The starting design is a 66-residue minibinder that sits with its second and third helices and its C-terminal tail against ribosomal RNA large subunit methyltransferase H from Burkholderia ambifaria. All structures and binding effects described here are computed predictions rather than measurements.

Target: MKLFILAVGHKMPGWIASGFDEYTKRMPPELRIELREIKPELRSGGRSAESVMAAERQKIEAALPKGARIVALDERGRDWTTMQLAQALPAWQQDGRDVAFVIGGADGLDPELKARADVLLRISSMTLPHGMVRVLLAEQLYRAWSITQNHPYHRA

Starting binder: SKIERLAKDAEEAIEAFDGPENVDEVIEALEDLLIELEKDPDLAEEAENVDDYIAEYYNEYVYIKV

Co-folded model of the target and the binder:
């Protein structure tokens, strides 16, 4: 099983890139994380948020691994604890499908993409800079894995 | 030229910028300029520089809830 993070947004400042790499480099070979950046759609020309989200959805769908389990990040998703994420990892590994986490752009994810997602997940009730979300997600994936291994990184 | 006018519009939007509430105006003005620059292969470097500015404003001032 391979983990993918499909994130709208590119050309991240160095501290975002470094923070993301800090946690992805710690992941074991069986849970490697691959980042796929999706260039934000232009809003100029009178484009509606709905049109922008639909175009971003098309790019996300083109970048999705075939047959992947889709975990869409959304403020109206399920409030998983770190322990619930840690419980999901072994179950996903037994299923054998790759897992793709999807992070939307400024307007969020297109409703059609959210409707087809296997999981709609909320990371936090807080407002975050867009690039921070991928860093937080990478840290939580490493923390979840560390729990499954009884690694001292996570303290209950 | 159209490019010179759009560049001036982007400069004015940047000058008027005062926080996240106005970031869309800056991004859209830079996007209008980017669209025109991308029509000319000889201006690819200029288009890339404008895209860099768009990304800087996006990454600094676009916030989300997930």
């Amino acid at each position: 099983m391979k983990l993918f993070i499909l994130a709208v947004g590119h050309k991240m400042p160095g501290w975002i890139a470094s923070g993301f790499d800090e946690y992805t480099k710690r992941m074991p070979p069986e849970l490697r994380i691959e980042l796929r950046e999706i260039k934000p759609e232009l809003r100029s020309g009178g484009r509606s948020a709905e049109s922008v989200m639909a175009a971003e959805r098309q790019k996300i769908e083109a970048a999705l691994p075939k047959g992947a389990r889709i975990v869409a990040l959304d403020e109206r998703g399920r409030d998983w604890t770190t322990m619930q994420l840690a419980q999901a990892l072994p179950a996903w590994q037994q299923d054998g499908r790759d897992v793709a986490f999807v992070i939307g752009g400024a307007d969020g994810l297109d409703p059609e993409l959210k409707a087809r997602a296997d999981v709609l997940l909320r990371i936090s009730s807080m407002t975050l800079p867009h690039g921070m979300v991928r860093v937080l997600l990478a840290e939580q994936l490493y923390r979840a894995w560390s729990i499954t291994q009884n690694h001292p990184y996570h303290r209950a | 030229s159209k490019i010179e006018r759009l560049a001036k519009d982007a400069e004015e939007a940047i000058e008027a910028f005062d926080g996240p509430e106005n970031v869309d105006e800056v991004i859209e003005a830079l996007e209008d300029l980017l669209i025109e620059l991308e029509k000319d292969p000889d201006l690819a470097e200029e288009a890339e520089n404008v895209d860099d500015y768009i990304a800087e404003y996006y990454n600094e001032y676009v916030y989300i809830k997930v």

Helix 2 meets the target loop from Leu42 to Ser44. Helix 3 presents acidic side chains to target Lys11 and Lys39. The tail forms backbone hydrogen bonds with target Ile123, Ser124, Leu128 and His130. Every mutation is in the binder, and each mutant is built on and compared with the reference, the best design so far.

## Mutant 1

Isoleucine 27 goes to leucine, glutamate 28 to aspartate, aspartate 32 to alanine and tyrosine 53 to lysine. Asp32 hydrogen-bonds to target Ser44, which Glu28 grazes; the others lack steady contacts. Does this leave binding intact?

Prediction: Yes, essentially untouched. Ala32 loses the hydrogen bond, but Asp28 packs against target Ser44 and Glu31 gains a bond to it, perhaps compensating.

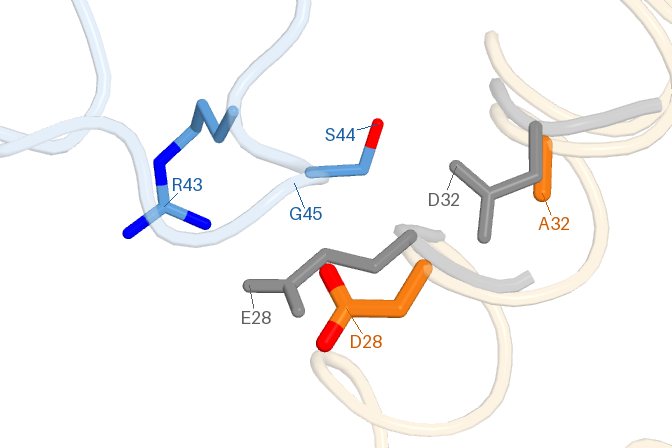
Glutamate 28 to aspartate and aspartate 32 to alanine by target Arg43 and Ser44, with old side chains gray, new ones orange and target residues blue. Only one of the repeated predictions is pictured each time, with dashes for its possible hydrogen bonds; a bond that most other predictions lack is treated as absent in the text.

## Mutant 2

Glutamate 48 goes to aspartate, aspartate 51 to alanine, tyrosine 58 to aspartate and isoleucine 64 to phenylalanine. Both original acids pair with target Lys11, while Tyr58 and Ile64 contact target His130. Is the target held more firmly?

Prediction: No, far less firmly. No reliable pose emerges. Removing a charge partner while altering nonpolar packing may be too much at once.

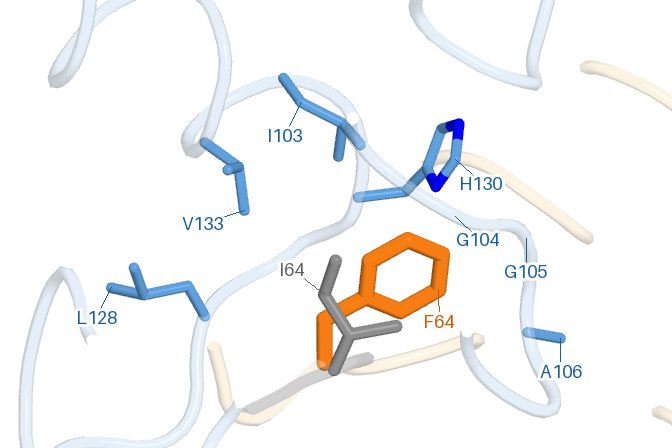
Isoleucine 64 to phenylalanine near target Leu128, His130 and Val133.

## Mutant 3

Aspartate 32 goes to serine, leucine 34 to tyrosine, alanine 55 to serine and tyrosine 58 to isoleucine. The originals touch target Ser44, Leu42 (faintly), Lys11 and the Pro40/Ala106/His130 patch, respectively. What is the binding outcome?

Prediction: Unchanged binding. Ser32 and Ile58 make no steady contact, but Tyr34 hydrogen-bonds to target Lys39 and Ser55 to target His10, possibly offsetting the losses.

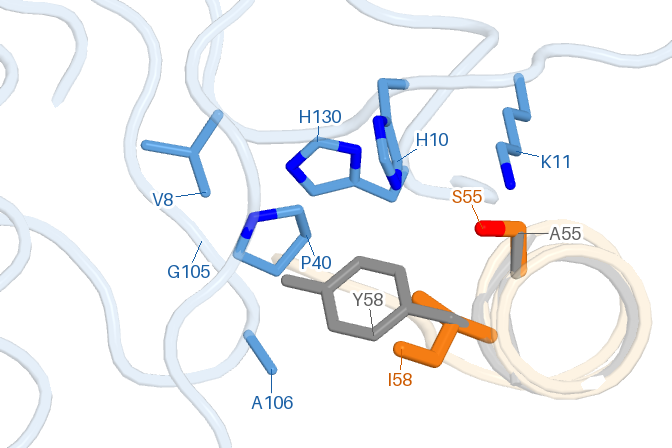
Tyrosine 58 to isoleucine and alanine 55 to serine near target His10, Lys11, Pro40 and His130.

## Mutant 4

Glutamate 38 goes to tryptophan and tyrosine 63 to valine. Glu38 has no steady partner; Tyr63 lies along target Thr127, Leu128 and Pro129. Does this reduce affinity?

Prediction: No, affinity seems steady. Trp38 only brushes the target, and Val63 keeps target Thr127 and Leu128, suggesting that position 63 needs no ring.

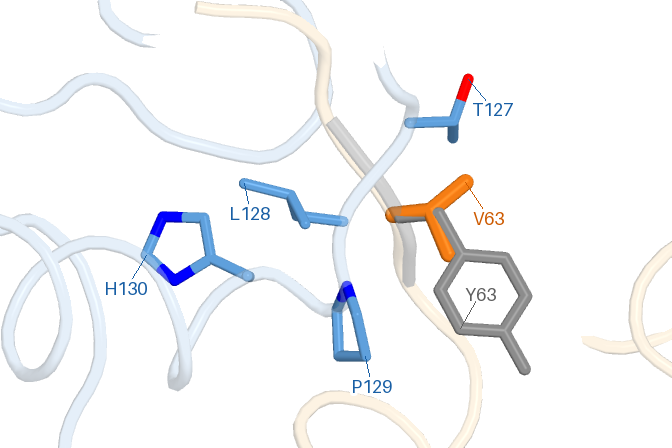
Tyrosine 63 to valine beside target Thr127, Leu128 and Pro129.

## Mutant 5

Glutamate 31 goes to asparagine, alanine 55 to valine, valine 62 to phenylalanine and isoleucine 64 to leucine. Glu31 hydrogen-bonds to the backbone of target Arg43 and Ser44, Ala55 touches target Lys11, and Val62 and Ile64 meet target His130. What outcome is expected?

Prediction: Likely impaired relative to the reference. The tail keeps its contacts, but the shorter Asn31 misses target Ser44 and Asp51 loses target Lys39. Either loss could contribute.

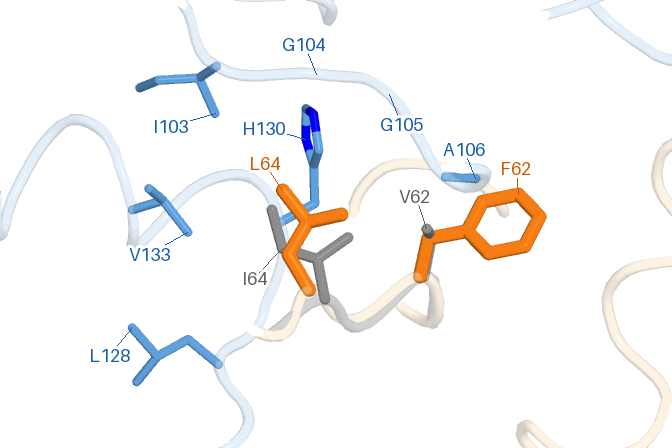
Isoleucine 64 to leucine and valine 62 to phenylalanine near target Ala106, His130 and Val133.

## Mutant 6

Aspartate 32 goes to asparagine, aspartate 52 to glutamate, tyrosine 58 to phenylalanine and lysine 65 to arginine. The originals engage target Ser44, Lys11, Ala106 and Glu75/Thr127, respectively. How is the bound state affected?

Prediction: It is destabilised. Phe58 lacks the hydroxyl that bonds to the backbone of target Ala106, and Glu52 forms no salt bridge. Asn32 and Arg65 also shed contacts, so small losses probably accumulate.

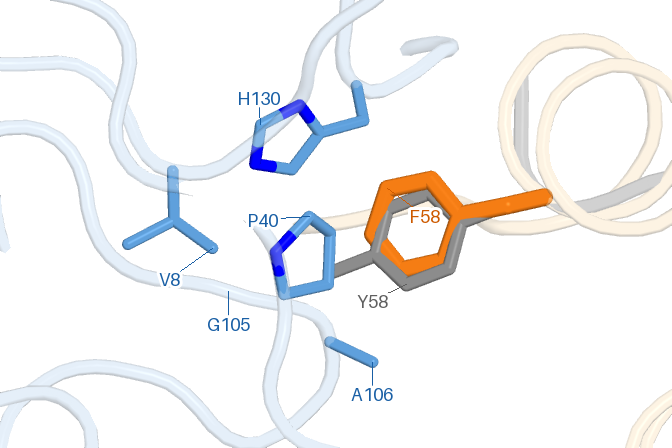
Tyrosine 58 to phenylalanine near target Pro40, Ala106 and His130.

## Mutant 7

Glutamate 31 goes to arginine, aspartate 51 to lysine, tyrosine 63 to glutamate and isoleucine 64 to alanine. Glu31 holds the target's Ser44 loop, Asp51 its Lys11 and Lys39, and both tail residues its Leu128. Does binding stay intact?

Prediction: No, binding is severely impaired, with no dependable pose. Lys51 would plausibly repel the target lysines, and Ala64 would offer little packing surface.

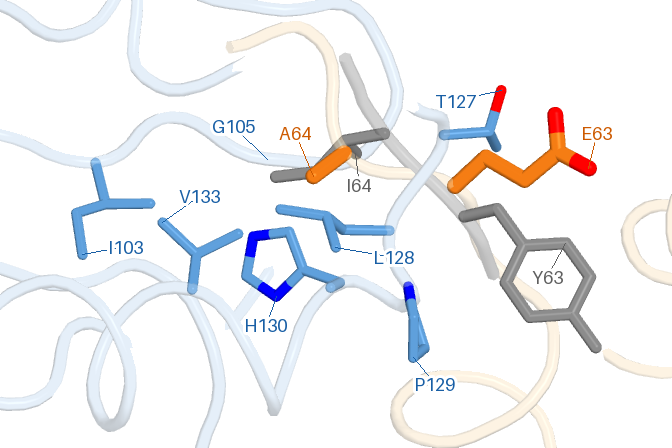
Isoleucine 64 to alanine and tyrosine 63 to glutamate near target Thr127, Leu128 and Val133.

## Mutant 8

Glutamate 28 goes to lysine, glutamate 31 to leucine, tyrosine 63 to tryptophan and isoleucine 64 to phenylalanine. Glu28 grazes the target loop that Glu31 bonds to; Tyr63 covers target Thr127 to Pro129, and Ile64 reaches target Val133. Is the target bound more firmly?

Prediction: No, much less firmly. Leu31's side chain cannot hydrogen-bond, and Trp63 retains only target Pro129. Phe64 trades target Val133 for Gly105 and Ala106, and Val62 loses its backbone bond, suggesting that bulk unseats the tail.

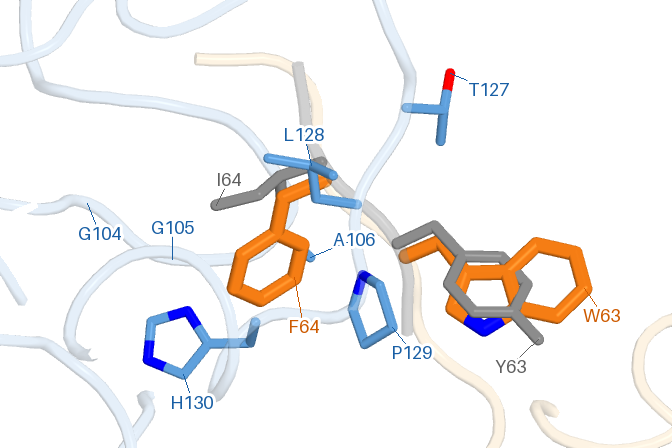
Isoleucine 64 to phenylalanine and tyrosine 63 to tryptophan near target Ala106, Pro129 and His130.

## Mutant 9

Glutamate 31 goes to tryptophan, aspartate 51 to tyrosine, valine 62 to phenylalanine and valine 66 to histidine. The originals contact target Ser44, Lys11/Lys39, Ala106 and Leu73/Ile123/Val133, respectively. How would you characterise the outcome?

Prediction: Greatly impaired binding, without a credible pose. Both acids are gone, and polar histidine probably suits the greasy site around position 66 poorly.

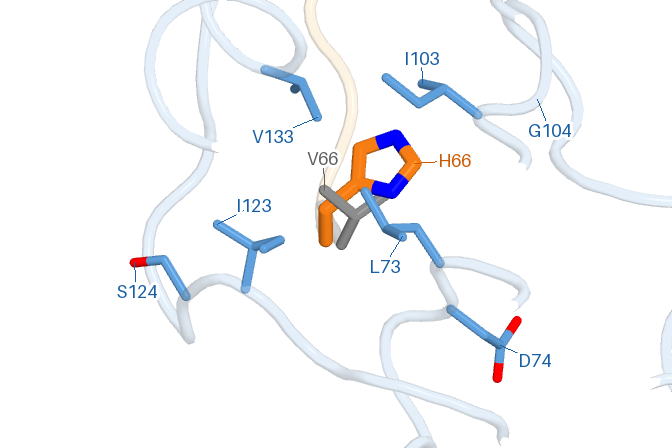
Valine 66 to histidine near target Leu73, Ile123 and Val133.

## Mutant 10

Glutamate 28 goes to glutamine, glutamate 38 to phenylalanine, aspartate 52 to phenylalanine and isoleucine 64 to tryptophan. The glutamates contribute little contact; Asp52 pairs with target Lys11, and Ile64 rests on target His130 and Val133. Does affinity drop?

Prediction: Yes, it seems to fall sharply, and placement becomes uncertain. Phe52 cannot form a salt bridge, and Trp64 may be too large.

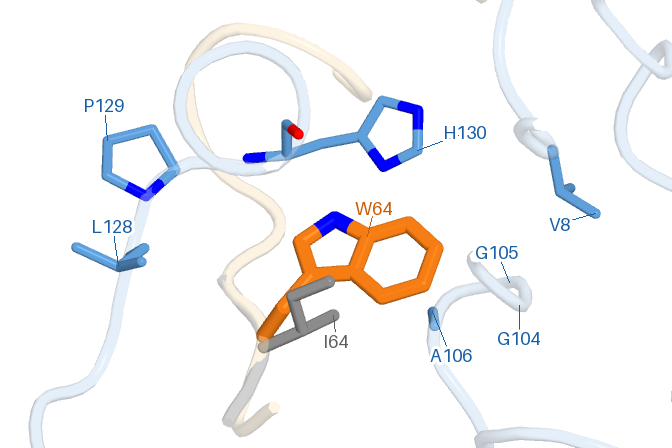
Isoleucine 64 to tryptophan near target Gly105, Ala106 and His130.

## Mutant 11

Glutamate 31 goes to arginine, glutamate 48 to methionine, aspartate 52 to glutamate and isoleucine 64 to valine. Glu31 bonds to the target's Ser44 loop, Glu48 and Asp52 to its Lys11, and Ile64 touches its Val133. What outcome is expected?

Prediction: Likely much impaired relative to the reference. Both salt bridges disappear, Arg31 approaches the like-charged target Arg47, and Val64 falls short of target Val133. All may contribute.

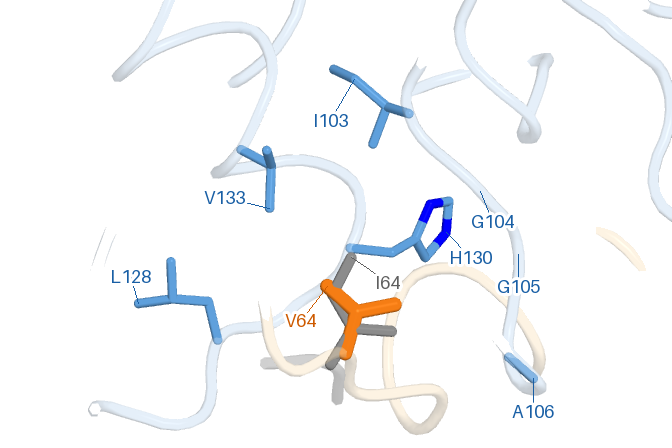
Isoleucine 64 to valine near target Leu128, His130 and Val133.

## Mutant 12

Glutamate 31 goes to histidine, leucine 34 to alanine, aspartate 52 to glutamine and valine 66 to methionine. The originals meet target Arg43/Ser44, Leu42 (faintly), Lys11 and Ile123/Ser124, respectively. What happens to the bound state?

Prediction: It is destabilised. Met66 reaches target Ile103 and Gly104 but loses the backbone bond to target Ser124. Neither Gln52 nor Asp51 pairs with target Lys11, and His31 lacks glutamate's bonds to the loop backbone, probably outweighing the new packing.

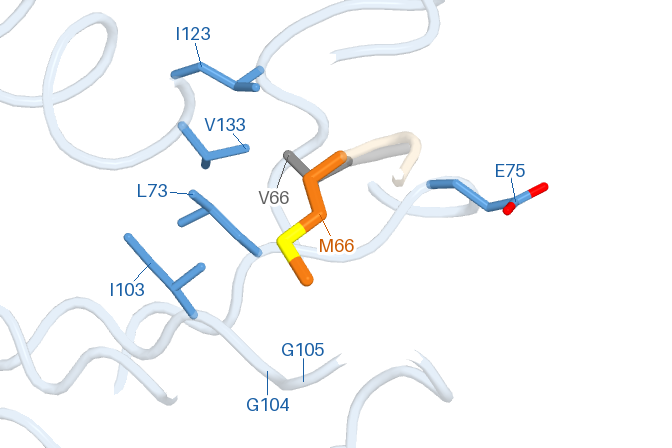
Valine 66 to methionine near target Leu73, Ile103 and Val133.

## Mutant 13

Aspartate 51 goes to glutamate and glutamate 60 to leucine. Asp51 bridges target Lys11 and Lys39; Glu60 has no steady partner. Does this leave binding intact?

Prediction: Yes, and it improves it, so this becomes the reference. Glu51 pairs only with target Lys39, Leu60 packs against target Pro13 and Trp15, and Asn59 gains a backbone bond to target Gly131. Covering those nonpolar rings plausibly helps, though neither mutation is tested alone.

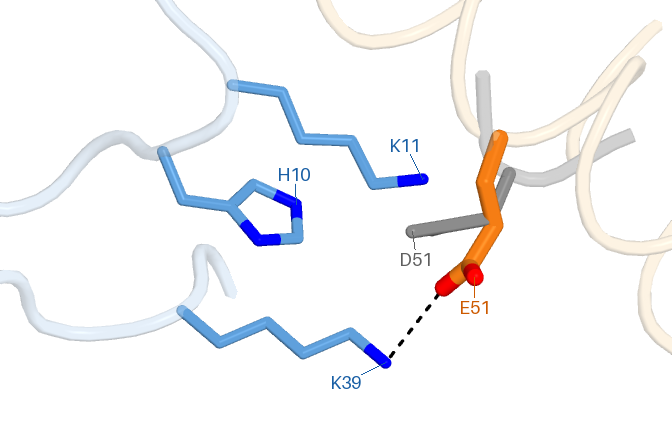
Aspartate 51 to glutamate near target Lys11 and Lys39.

## Mutant 14

Glutamate 28 goes to aspartate, aspartate 32 to lysine, leucine 34 to tyrosine and tyrosine 63 to histidine. Glu28 grazes target Ser44, Asp32 bonds to it, Leu34 has no steady contact, and Tyr63 covers target Thr127 to Pro129. Is the target held more firmly?

Prediction: Yes, more firmly, and all four carry forward. His63 keeps tyrosine's partners, while the other three only skim the target. Glu31 gains a bond to target Ser44 and Glu51 packs on target Lys11, but the contacts do not clearly explain the gain.

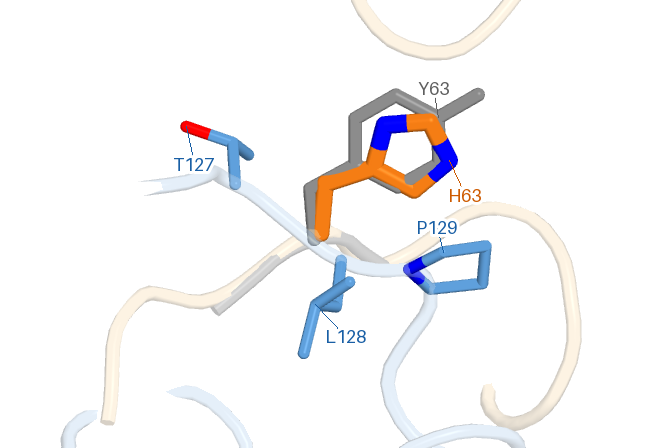
Tyrosine 63 to histidine beside target Thr127, Leu128 and Pro129.

## Mutant 15

Isoleucine 35 goes to valine and lysine 65 to glutamate. Ile35 rests on target Leu42, and Lys65 on target Glu75 and Thr127. What is the binding outcome?

Prediction: Unchanged binding, so the reference stays. Val35 scarcely reaches target Leu42. Glu65 hydrogen-bonds to target Thr127, perhaps balancing repulsion from target Glu75.

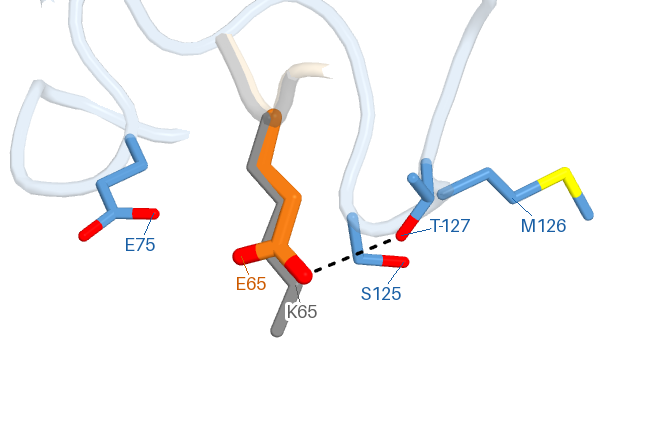
Lysine 65 to glutamate near target Glu75 and Thr127.

## Mutant 16

Glutamate 48 goes to arginine, alanine 55 to leucine, tyrosine 58 to valine and lysine 65 to proline. Glu48 and Ala55 contact target Lys11, Tyr58 target Ala106, and Lys65 target Glu75 and Thr127. Does this reduce affinity?

Prediction: Yes, affinity seems to decrease greatly, leaving no trustworthy pose. Arg48 may repel target Lys11, Leu55 may crowd it, and proline could distort the tail.

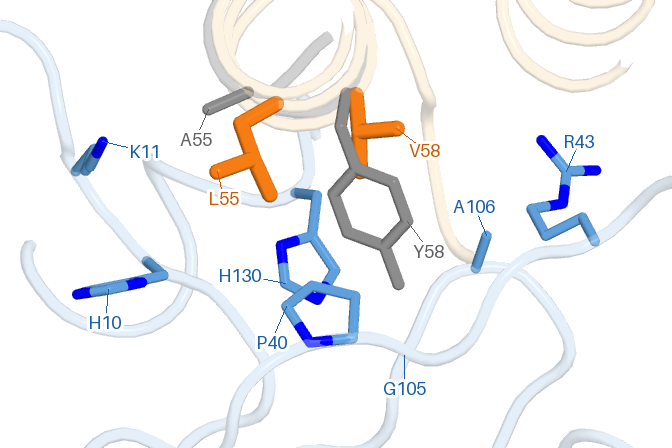
Tyrosine 58 to valine and alanine 55 to leucine near target Lys11, Pro40 and His130.

## Mutant 17

Aspartate 24 goes to tyrosine, glutamate 31 to serine, glutamate 48 to aspartate and lysine 65 to arginine. The originals engage target Arg43, Arg43/Ser44, Lys11 and Glu75/Thr127, respectively. What outcome is expected?

Prediction: Likely impaired relative to the reference. Asp48 keeps its salt bridge and Arg65 bonds to target Thr127. The likelier costs are Tyr24 replacing a salt bridge with packing and Ser31 losing the loop hydrogen bonds.

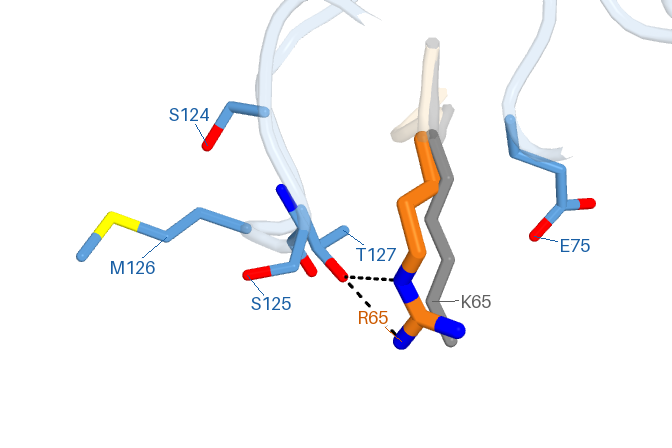
Lysine 65 to arginine near target Glu75 and Thr127.

## Mutant 18

Tyrosine 34 goes to phenylalanine, aspartate 52 to glutamate, leucine 60 to valine and lysine 65 to proline. The originals meet target Lys39/Leu42 (faintly), Lys11, Pro13/Trp15 and Glu75/Thr127, respectively. How is the bound state affected?

Prediction: It is destabilised. Glu52 again forms no salt bridge, Val60 misses target Pro13, and Pro65 and His63 both lose target Thr127. The cost is probably shared.

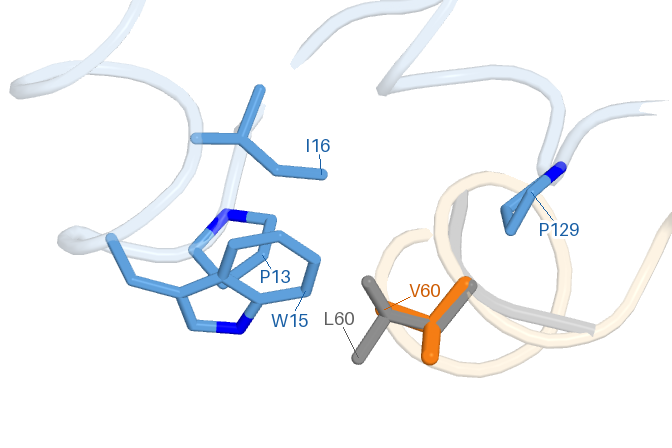
Leucine 60 to valine near target Pro13 and Trp15.

## Mutant 19

Glutamate 21 goes to glutamine, isoleucine 27 to leucine, glutamate 56 to tyrosine and histidine 63 to glutamate. Only His63 has steady contacts, with target Thr127 to Pro129. Does binding stay intact?

Prediction: Yes, and it improves, making this the reference. Glu63 keeps only target Thr127, and Leu27 grazes target Arg43. Tyr34 now packs on target Leu42 and Val62 on target His130, but Ile64 loses target Ala106 and Val133. The contacts leave the gain unexplained.

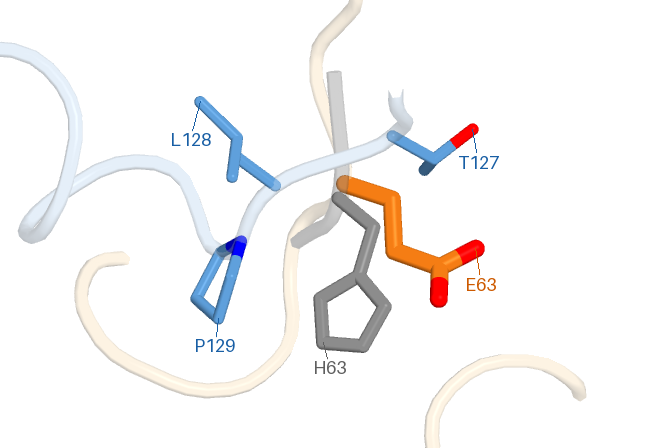
Histidine 63 to glutamate beside target Thr127, Leu128 and Pro129.

## The overall best design

The best design combines mutants 13, 14 and 19. It is predicted to bind far better than the start, with a confidently modelled interface.

Final binder: SKIERLAKDAEEAIEAFDGPQNVDEVLDALEKLYIELEKDPDLAEEAENVEDYIAYYYNLYVEIKV

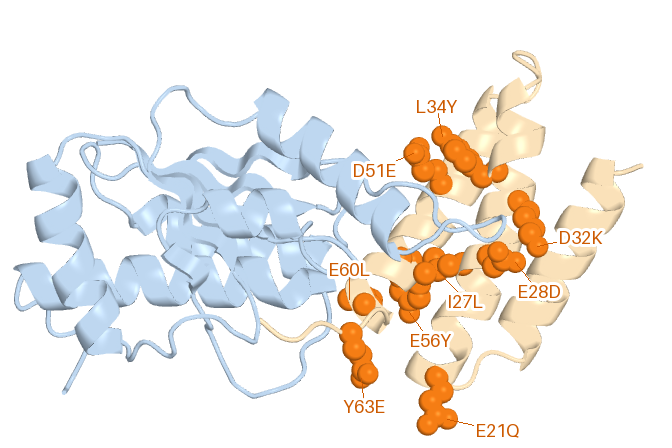
The final complex, with the target pale blue, the binder pale orange and side chains that differ from the start as orange spheres.

## What this target wants

Because mutations come in groups, these preferences are inferences. The predictions favor acids facing the target's basic residues: Asp24 for target Arg43, and Glu51 and Asp52 for target Lys11 and Lys39. They also favor Glu31, which hydrogen-bonds to the target's Arg43 and Ser44; every mutant replacing it fares worse.

The preferred packing uses Leu60 on target Pro13 and Trp15, Tyr34 and Ile35 on target Leu42, and a small residue at 55. Tyr58 supplies both packing and a hydrogen bond, although one mutant tolerates its loss. In the tail, the predictions favor Val62, Ile64 and Val66, modest nonpolar residues whose backbones pair with the target's. Positions 32 and 63 accept varied chemistry.

The predictions disfavor positive charge at 31, 48 or 51, lengthening or neutralising Asp52, resizing Ile64, proline at 65, and larger residues at 66.